# Mutating a helical minibinder against a SpoIIAA-like protein

The binder covered a largely helical surface of the SpoIIAA-like protein from Marinifilum flexuosum. Nonpolar side chains lay there among several lysines, with strand and loop residues completing the site.

Target sequence: MADVVYDKVEVKNSCVIIRSFYGFVEIHEVLDSFLHMRDSLICKNVIGIVTDFESANLNFKLSDLEIVVKHINNEGIYKNIKLAIVVDTPKKTVFPIIAQAKLKEAKLKPFASLKAAMNWVCN

The 67-residue binder approached this surface with two helices.

Starting sequence: QDDDEWDRIYDVAEEMYELIFYEEEVEDDESAGKKPKSMKKRLKKLKRKLLKILKFLLRRRQRRRRA

The predicted pose of the binder on its target:
């Protein structure tokens, strides 16, 4: 079971959401987090979502990624939002690479540091 | 046999992670030097290799179900 912490960071007239996962993360918890952000945190000035998995143990099956990919592809709000994924190990890197390949309009990219992820979503 | 394909996926992922990490270090340098184009091409090749291995693994699952 995972804990998720959200920070909104203001960048000039725009906003970036940083969501940090802690503990054992299952794919339905990632989907629930997207639903929470859609319903409560995303507004027109959100330009990026940085997902920090550095403190997370990912308990994903690759087939399970489809529920998150389908959500992102079906929701128009993500097409103008950069989705940065911060990973600290090679094994964690597999998941954003697969997701990136399956997304139609949304931009998703893996990073090894929060600093690089923030630079990408803001520029 | 599935273990062998997963080992190959993780070997590719290791190379990809090292390139991602290195690219981030180069981007931080802020030097006026040119960005290495070969790193972006290599990362793209590794991504394609990883996805090809995954497709092969998924096709083997389908054949086993039919048998």
């Amino acid at each position: 079971m995972a804990d998720v912490v959200y920070d909104k960071v203001e960048v000039k007239n725009s906003c970036v959401i940083i969501r940090s996962f802690y503990g054992f993360v299952e794919i339905h918890e990632v989907l629930d987090s997207f639903l929470h952000m859609r319903d409560s945190l995303i507004c027109k000035n959100v330009i990026g979502i940085v997902t920090d998995f550095e403190s997370a143990n990912l308990n994903f099956k690759l087939s399970d990624l489809e529920i998150v990919v389908k959500h992102i592809n079906n929701e128009g709000i993500y097409k103008n939002i950069k989705l940065a994924i911060v990973v600290d190990t090679p094994k964690k890197t597999v998941f954003p690479i697969i997701a990136q390949a399956k997304l139609k309009e949304a931009k998703l990219k893996p990073f090894a540091s929060l600093k690089a992820a923030m630079n990408w979503v803001c520029n | 046999q599935d273990d062998d394909e997963w080992d190959r996926i993780y070997d590719v992922a290791e190379e990809m992670y090292e390139l991602i990490f290195y690219e981030e270090e180069v981007e931080d340098d802020e030097s006026a030097g040119k960005k290495p184009k070969s790193m972006k091409k290599r990362l793209k090749k590794l991504k394609r290799k990883l996805l090809k291995i995954l497709k092969f693994l998924l096709r083997r699952r389908q054949r086993r179900r039919r048998a």

Every structure and outcome here came from computational prediction, and none from experiment. Each mutant was compared with the template, the best design up to that point.

## Glutamine 1 to serine and leucine 54 to tyrosine

Mutating glutamine 1 to serine and leucine 54 to tyrosine was expected to enhance affinity. Position 1, in a loop, made no lasting target contact in either form. On helix 2, Leu54 had touched only target Ile98, whereas the larger tyrosine also reached Leu62 and Lys102, and binder Leu50 settled against Ile98. Broader packing was the likely benefit, although the mutations were not tested separately. This mutant became the template.

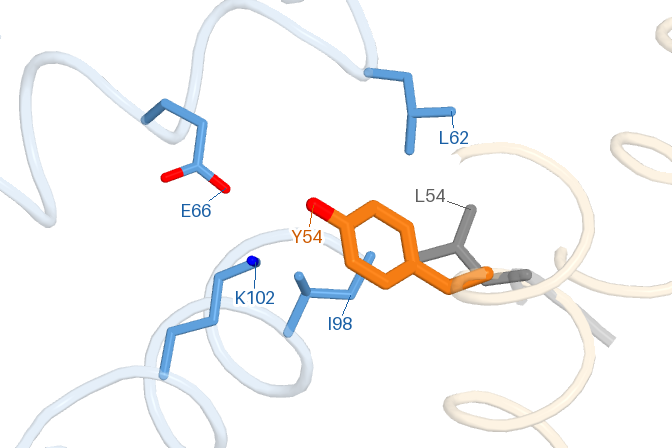
Leucine 54 to tyrosine, with the old side chain gray, the new one orange, and target Leu62, Glu66, Ile98 and Lys102 blue. Dashes in these pictures mark polar contacts in a single prediction; the text counts only contacts that most of the models share.

## Tyrosine 17 to glutamate

Predicted affinity fell sharply on changing tyrosine 17 to glutamate. From helix 1, the tyrosine had rested against target Val87, Asp88, Thr89, Pro90 and Ala112 and hydrogen-bonded to the Asp88 backbone. The mutant could not be placed reliably, plausibly because it lacked the ring and brought a negative charge toward Asp88.

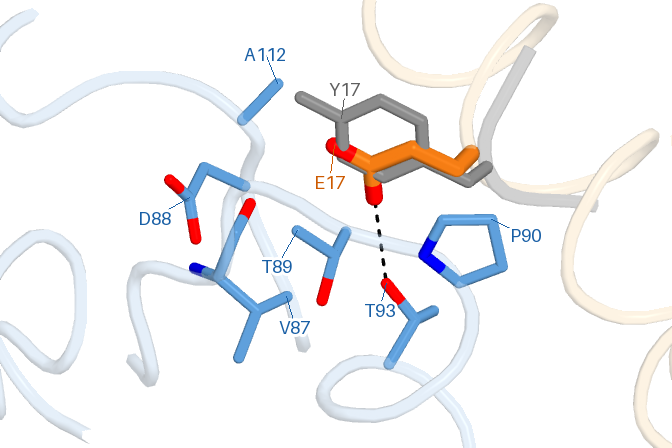
Tyrosine 17 to glutamate, with target Val87, Asp88, Thr89, Pro90 and Ala112.

## Tyrosine 17 to valine

The calculation strongly disfavored tyrosine 17 to valine, and no convincing complex emerged. Valine is nonpolar, but it is short and has no hydroxyl to offer the backbone of target Asp88. Charge alone therefore could not explain both results at this position, which apparently needed tyrosine's reach, its hydrogen bond, or both.

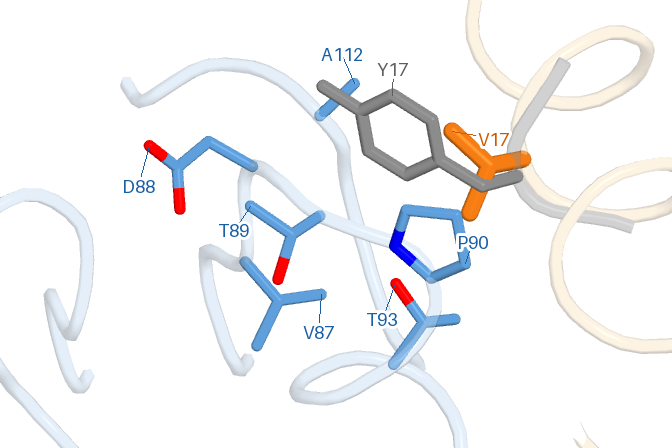
Tyrosine 17 to valine, with target Val87, Asp88, Thr89, Pro90 and Ala112.

## Glutamate 24 to arginine

Changing glutamate 24 to arginine made the design far less likely to bind, by the model. This helix 1 glutamate had touched target Phe111, Ala112 and Ala116, hydrogen-bonding to the backbone of Ala112 and Ser113 and to the Ser113 side chain. A carboxylate readily accepts hydrogen bonds from such a loop. Arginine is a donor, which may explain why the mutant had no dependable binding position.

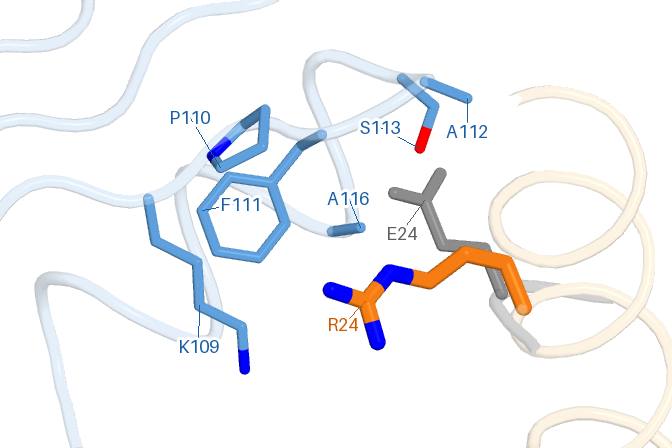
Glutamate 24 to arginine, near target Phe111, Ala112, Ser113 and Ala116.

## Tyrosine 10 to arginine

The mutant carrying tyrosine 10 to arginine ranked lower. The helix 1 ring had lain against target Lys91 and Val94, but arginine found no consistent partner, and binder Tyr54 lost contact with target Lys102. A ring can cover valine and the hydrocarbon stem of lysine, whereas a positive side chain was probably unwelcome beside Lys91.

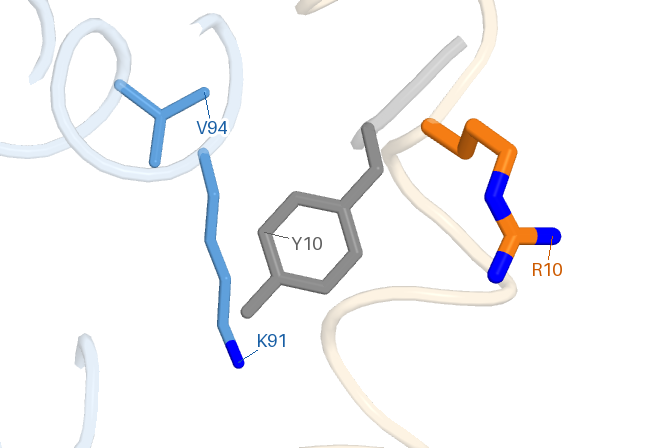
Tyrosine 10 to arginine, beside target Lys91 and Val94.

## Lysine 47 to histidine

Mutation of lysine 47 to histidine was expected to reduce affinity. The lysine, on helix 2, had hydrogen-bonded to target Gln100. Histidine did so too, while also touching target Ile97 and bonding to its backbone. These added contacts did not explain the decline.

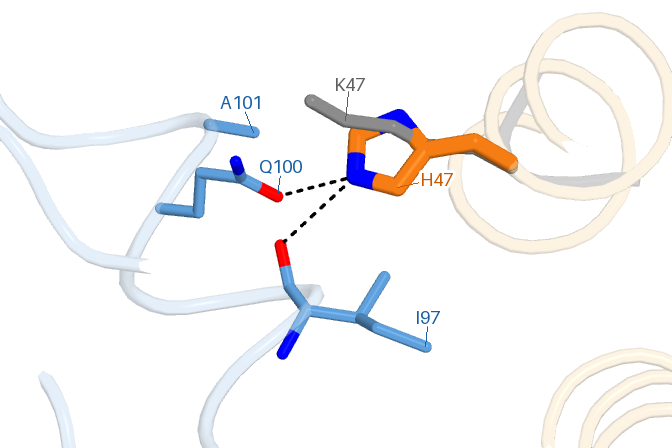
Lysine 47 to histidine, with target Ile97, Gln100 and Ala101.

## Glutamate 24 to lysine and leucine 51 to methionine

Together, glutamate 24 to lysine and leucine 51 to methionine lowered predicted affinity steeply, leaving the binder's placement uncertain. Lysine could not accept glutamate's hydrogen bonds from the target loop, and methionine altered a helix 2 side chain that had met target Ile98 and Ala101. The earlier arginine result made position 24 the likelier cause, without clearing methionine.

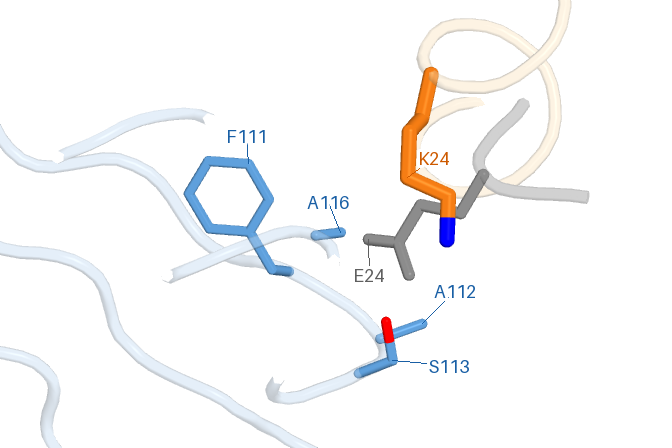
Glutamate 24 to lysine, near target Phe111, Ala112, Ser113 and Ala116.

## Alanine 13 to tyrosine and glutamate 14 to leucine

Combining alanine 13 to tyrosine with glutamate 14 to leucine was heavily disfavored by the calculation. On helix 1, Ala13 had only grazed target Pro90 and Val94, while Glu14 had leaned on Pro90. No reliable complex was obtained. A bulky ring may have lacked room at position 13, though the leucine could also have contributed.

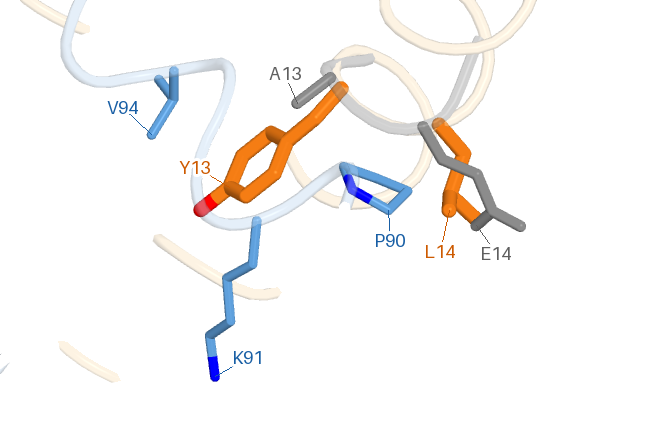
Alanine 13 to tyrosine and glutamate 14 to leucine, with target Pro90, Lys91 and Val94.

## Tyrosine 10 to lysine

With tyrosine 10 to lysine, the mutant ranked far lower. The ring that had covered target Lys91 and Val94 was gone, and the model could not position the binder with confidence. As with arginine, lost packing and repulsion from Lys91 offered a reasonable explanation.

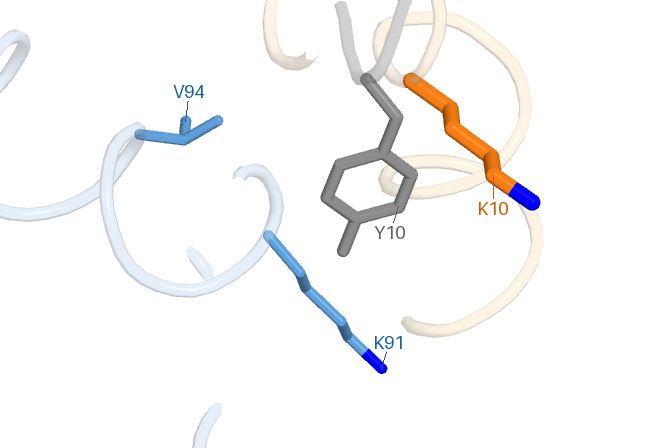
Tyrosine 10 to lysine, beside target Lys91 and Val94.

## Aspartate 28 to tyrosine and tyrosine 54 to aspartate

Predicted affinity fell when aspartate 28 to tyrosine accompanied tyrosine 54 to aspartate. Position 28, on helix 1, lost its salt bridge to target Lys115. Asp54 formed one with target Lys102 and still touched Ile98, but gave up Leu62. Binder Tyr10 also lost target Val94, although binder Ala13 and Leu50 gained Pro90 and Val94, respectively. The new interactions apparently did not repay the losses, and neither mutation could be singled out.

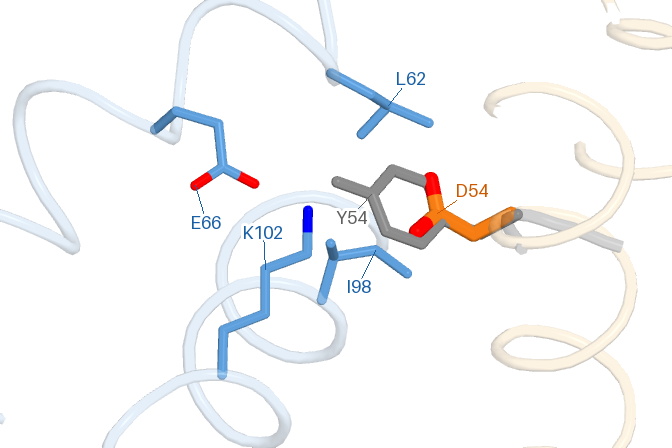
Tyrosine 54 to aspartate, with target Leu62, Glu66, Ile98 and Lys102.

## Isoleucine 9 to methionine and methionine 16 to leucine

The calculation favored isoleucine 9 to methionine paired with methionine 16 to leucine, both on helix 1. Met9 kept isoleucine's contact with target Val94 and extended to Leu62, whereas Leu16 merely brushed target Ile97, which Met16 had packed against. Binder Leu50 gained target Val94, and binder Leu58 met target Ser63. The long, flexible Met9 may have filled this nonpolar patch better, though its effect was not isolated. Both mutations entered the template.

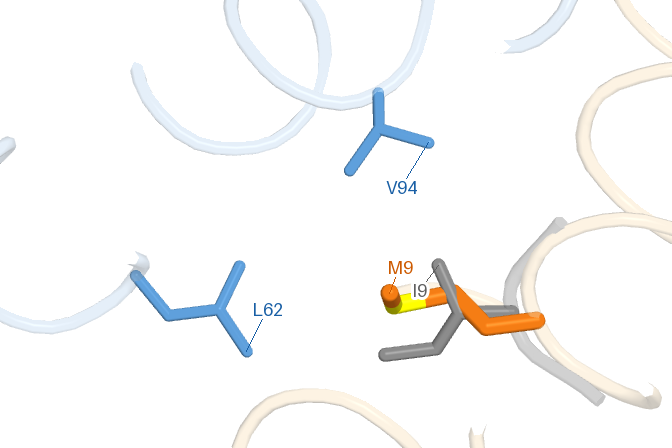
Isoleucine 9 to methionine, with target Leu62 and Val94.

## Lysine 47 to alanine and arginine 61 to glutamine

Lysine 47 to alanine with arginine 61 to glutamine left predicted affinity essentially unchanged. Alanine gave up the hydrogen bond to target Gln100 and most contact with Ile97. Further along helix 2, glutamine removed a positive charge near target Lys61. Binder Leu16 gained packing against target Ile97, while binder Leu50 lost Ile98. These effects may have been small or may have cancelled, and the template was retained.

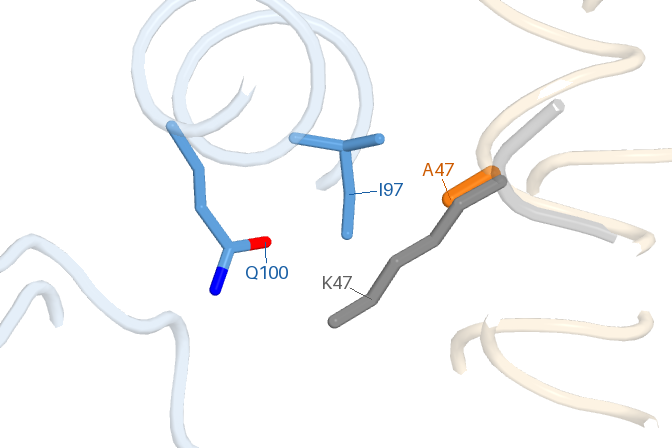
Lysine 47 to alanine, beside target Ile97 and Gln100.

## Tyrosine 10 to phenylalanine and leucine 57 to methionine

By the model, tyrosine 10 to phenylalanine plus leucine 57 to methionine made binding less likely. Position 10 still met target Lys91 and Val94, and position 57, on helix 2, still met target Leu62. The contacts thus left open whether the missing hydroxyl or the methionine mattered.

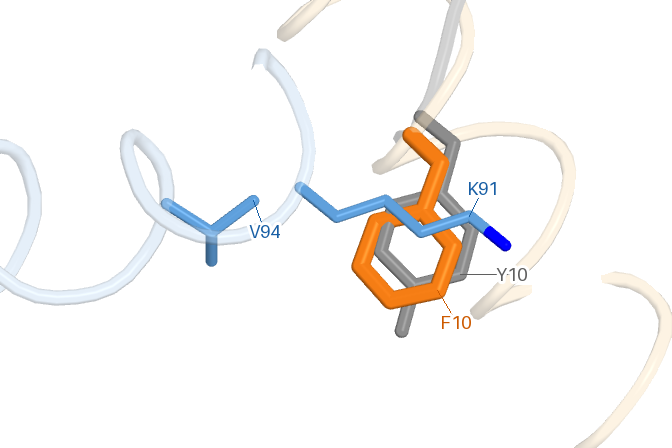
Tyrosine 10 to phenylalanine, beside target Lys91 and Val94.

## Methionine 9 to lysine and aspartate 28 to lysine

Methionine 9 to lysine and aspartate 28 to lysine were together expected to reduce affinity greatly, and gave no trustworthy arrangement. One put a charge where methionine had covered target Leu62 and Val94, and the other reversed the charge paired with target Lys115. Either could have been damaging.

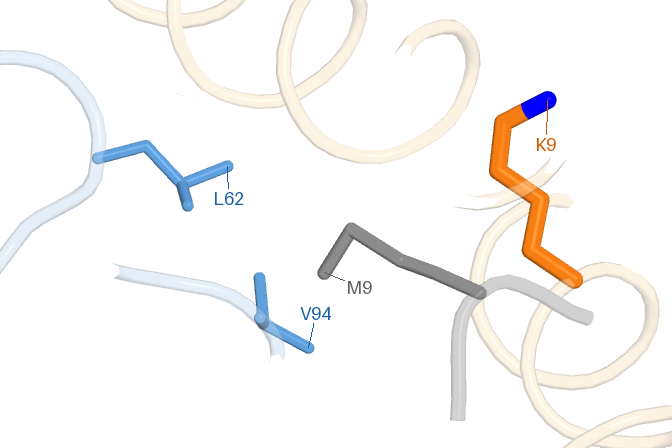
Methionine 9 to lysine, with the mutant overlaid on the template's pose beside target Leu62 and Val94.

## Glutamate 14 to aspartate and leucine 16 to phenylalanine

The mutant combining glutamate 14 to aspartate and leucine 16 to phenylalanine ranked about level with the template. Asp14 preserved the contact with target Pro90. Phe16 spread across target Thr93, Ile97 and Pro110, well beyond leucine's reach, and binder Ile20 gained target Ala112. The extra packing brought no clear predicted benefit, and neither mutation was kept.

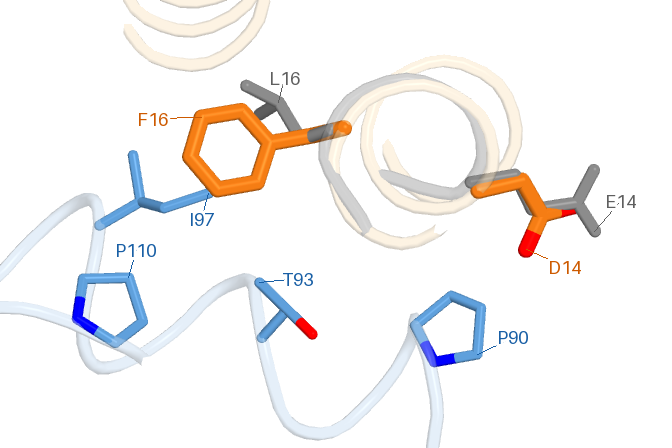
Leucine 16 to phenylalanine and glutamate 14 to aspartate, with target Pro90, Thr93, Ile97 and Pro110.

## Leucine 51 to valine

Predicted affinity rose with leucine 51 to valine. The shorter side chain kept target Ala101 but released Ile98, and binder Leu16 closed onto target Ile97. Meanwhile, binder Lys47, Tyr54 and Leu58 lost their respective interactions with target Gln100, Lys102 and Ser63. The contacts did not readily explain the gain, though a smaller residue may have let the helices seat better. This mutant became the template.

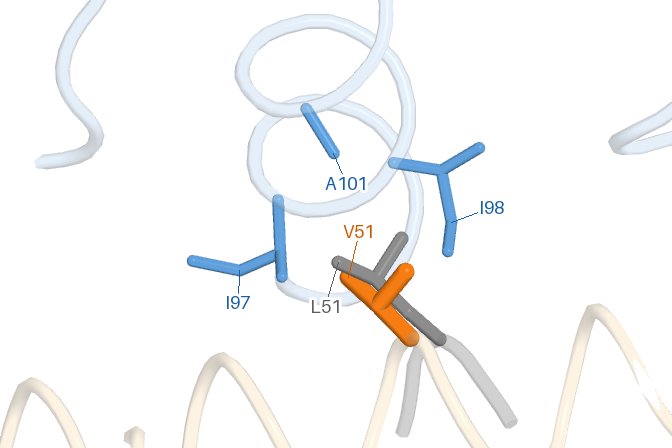
Leucine 51 to valine, with target Ile97, Ile98 and Ala101.

## Valine 12 to alanine and arginine 48 to lysine

Valine 12 to alanine together with arginine 48 to lysine was disfavored by the calculation. These positions, on helices 1 and 2 respectively, had no persistent target contact before or after. Any effect was presumably indirect, perhaps through the binder's own fold.

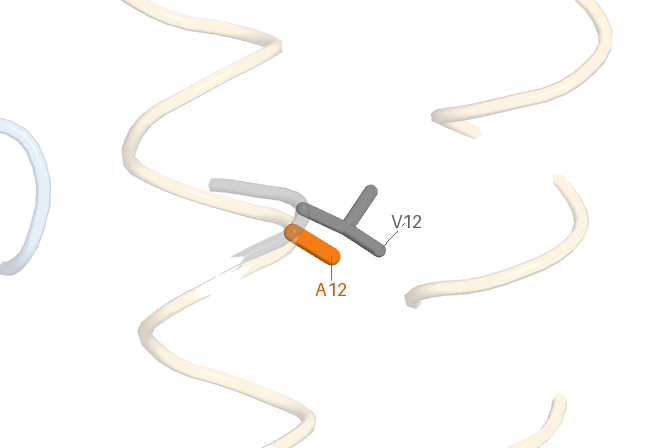
Valine 12 to alanine, with no target residue near enough to be drawn.

## The resulting design and the target's preferences

The best design ranked far above the start in the predictions. It carried glutamine 1 to serine, isoleucine 9 to methionine, methionine 16 to leucine, leucine 51 to valine and leucine 54 to tyrosine.

Final sequence: SDDDEWDRMYDVAEELYELIFYEEEVEDDESAGKKPKSMKKRLKKLKRKLVKIYKFLLRRRQRRRRA

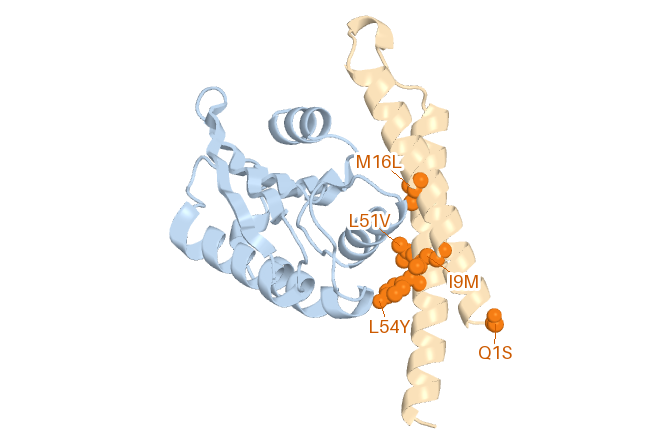
The final complex, with the target pale blue, the binder pale orange and side chains that differ from the start as orange spheres.

The predictions favored three anchors on binder helix 1. Tyr17 supplied a ring and a hydrogen bond to the target loop around Asp88, Glu24 supplied a carboxylate to target Ala112 and Ser113, and Tyr10 covered target Lys91 and Val94. Across the nonpolar patch of target Leu62, Val94, Ile97 and Ile98, the model preferred uncharged side chains with reach, such as binder Met9 and Tyr54, although each arrived with another mutation. Opposite target Ala101, it preferred compact valine to leucine at position 51.

The calculations argued against positive charge at binder positions 10 and 24 and against shorter, nonaromatic residues at 17. Less certainly, because the mutations were paired, they disfavored bulk at 13, charge at 9 or 54, and loss of aspartate at 28. Additional contacts alone, as at positions 16 and 47, did not ensure higher predicted affinity.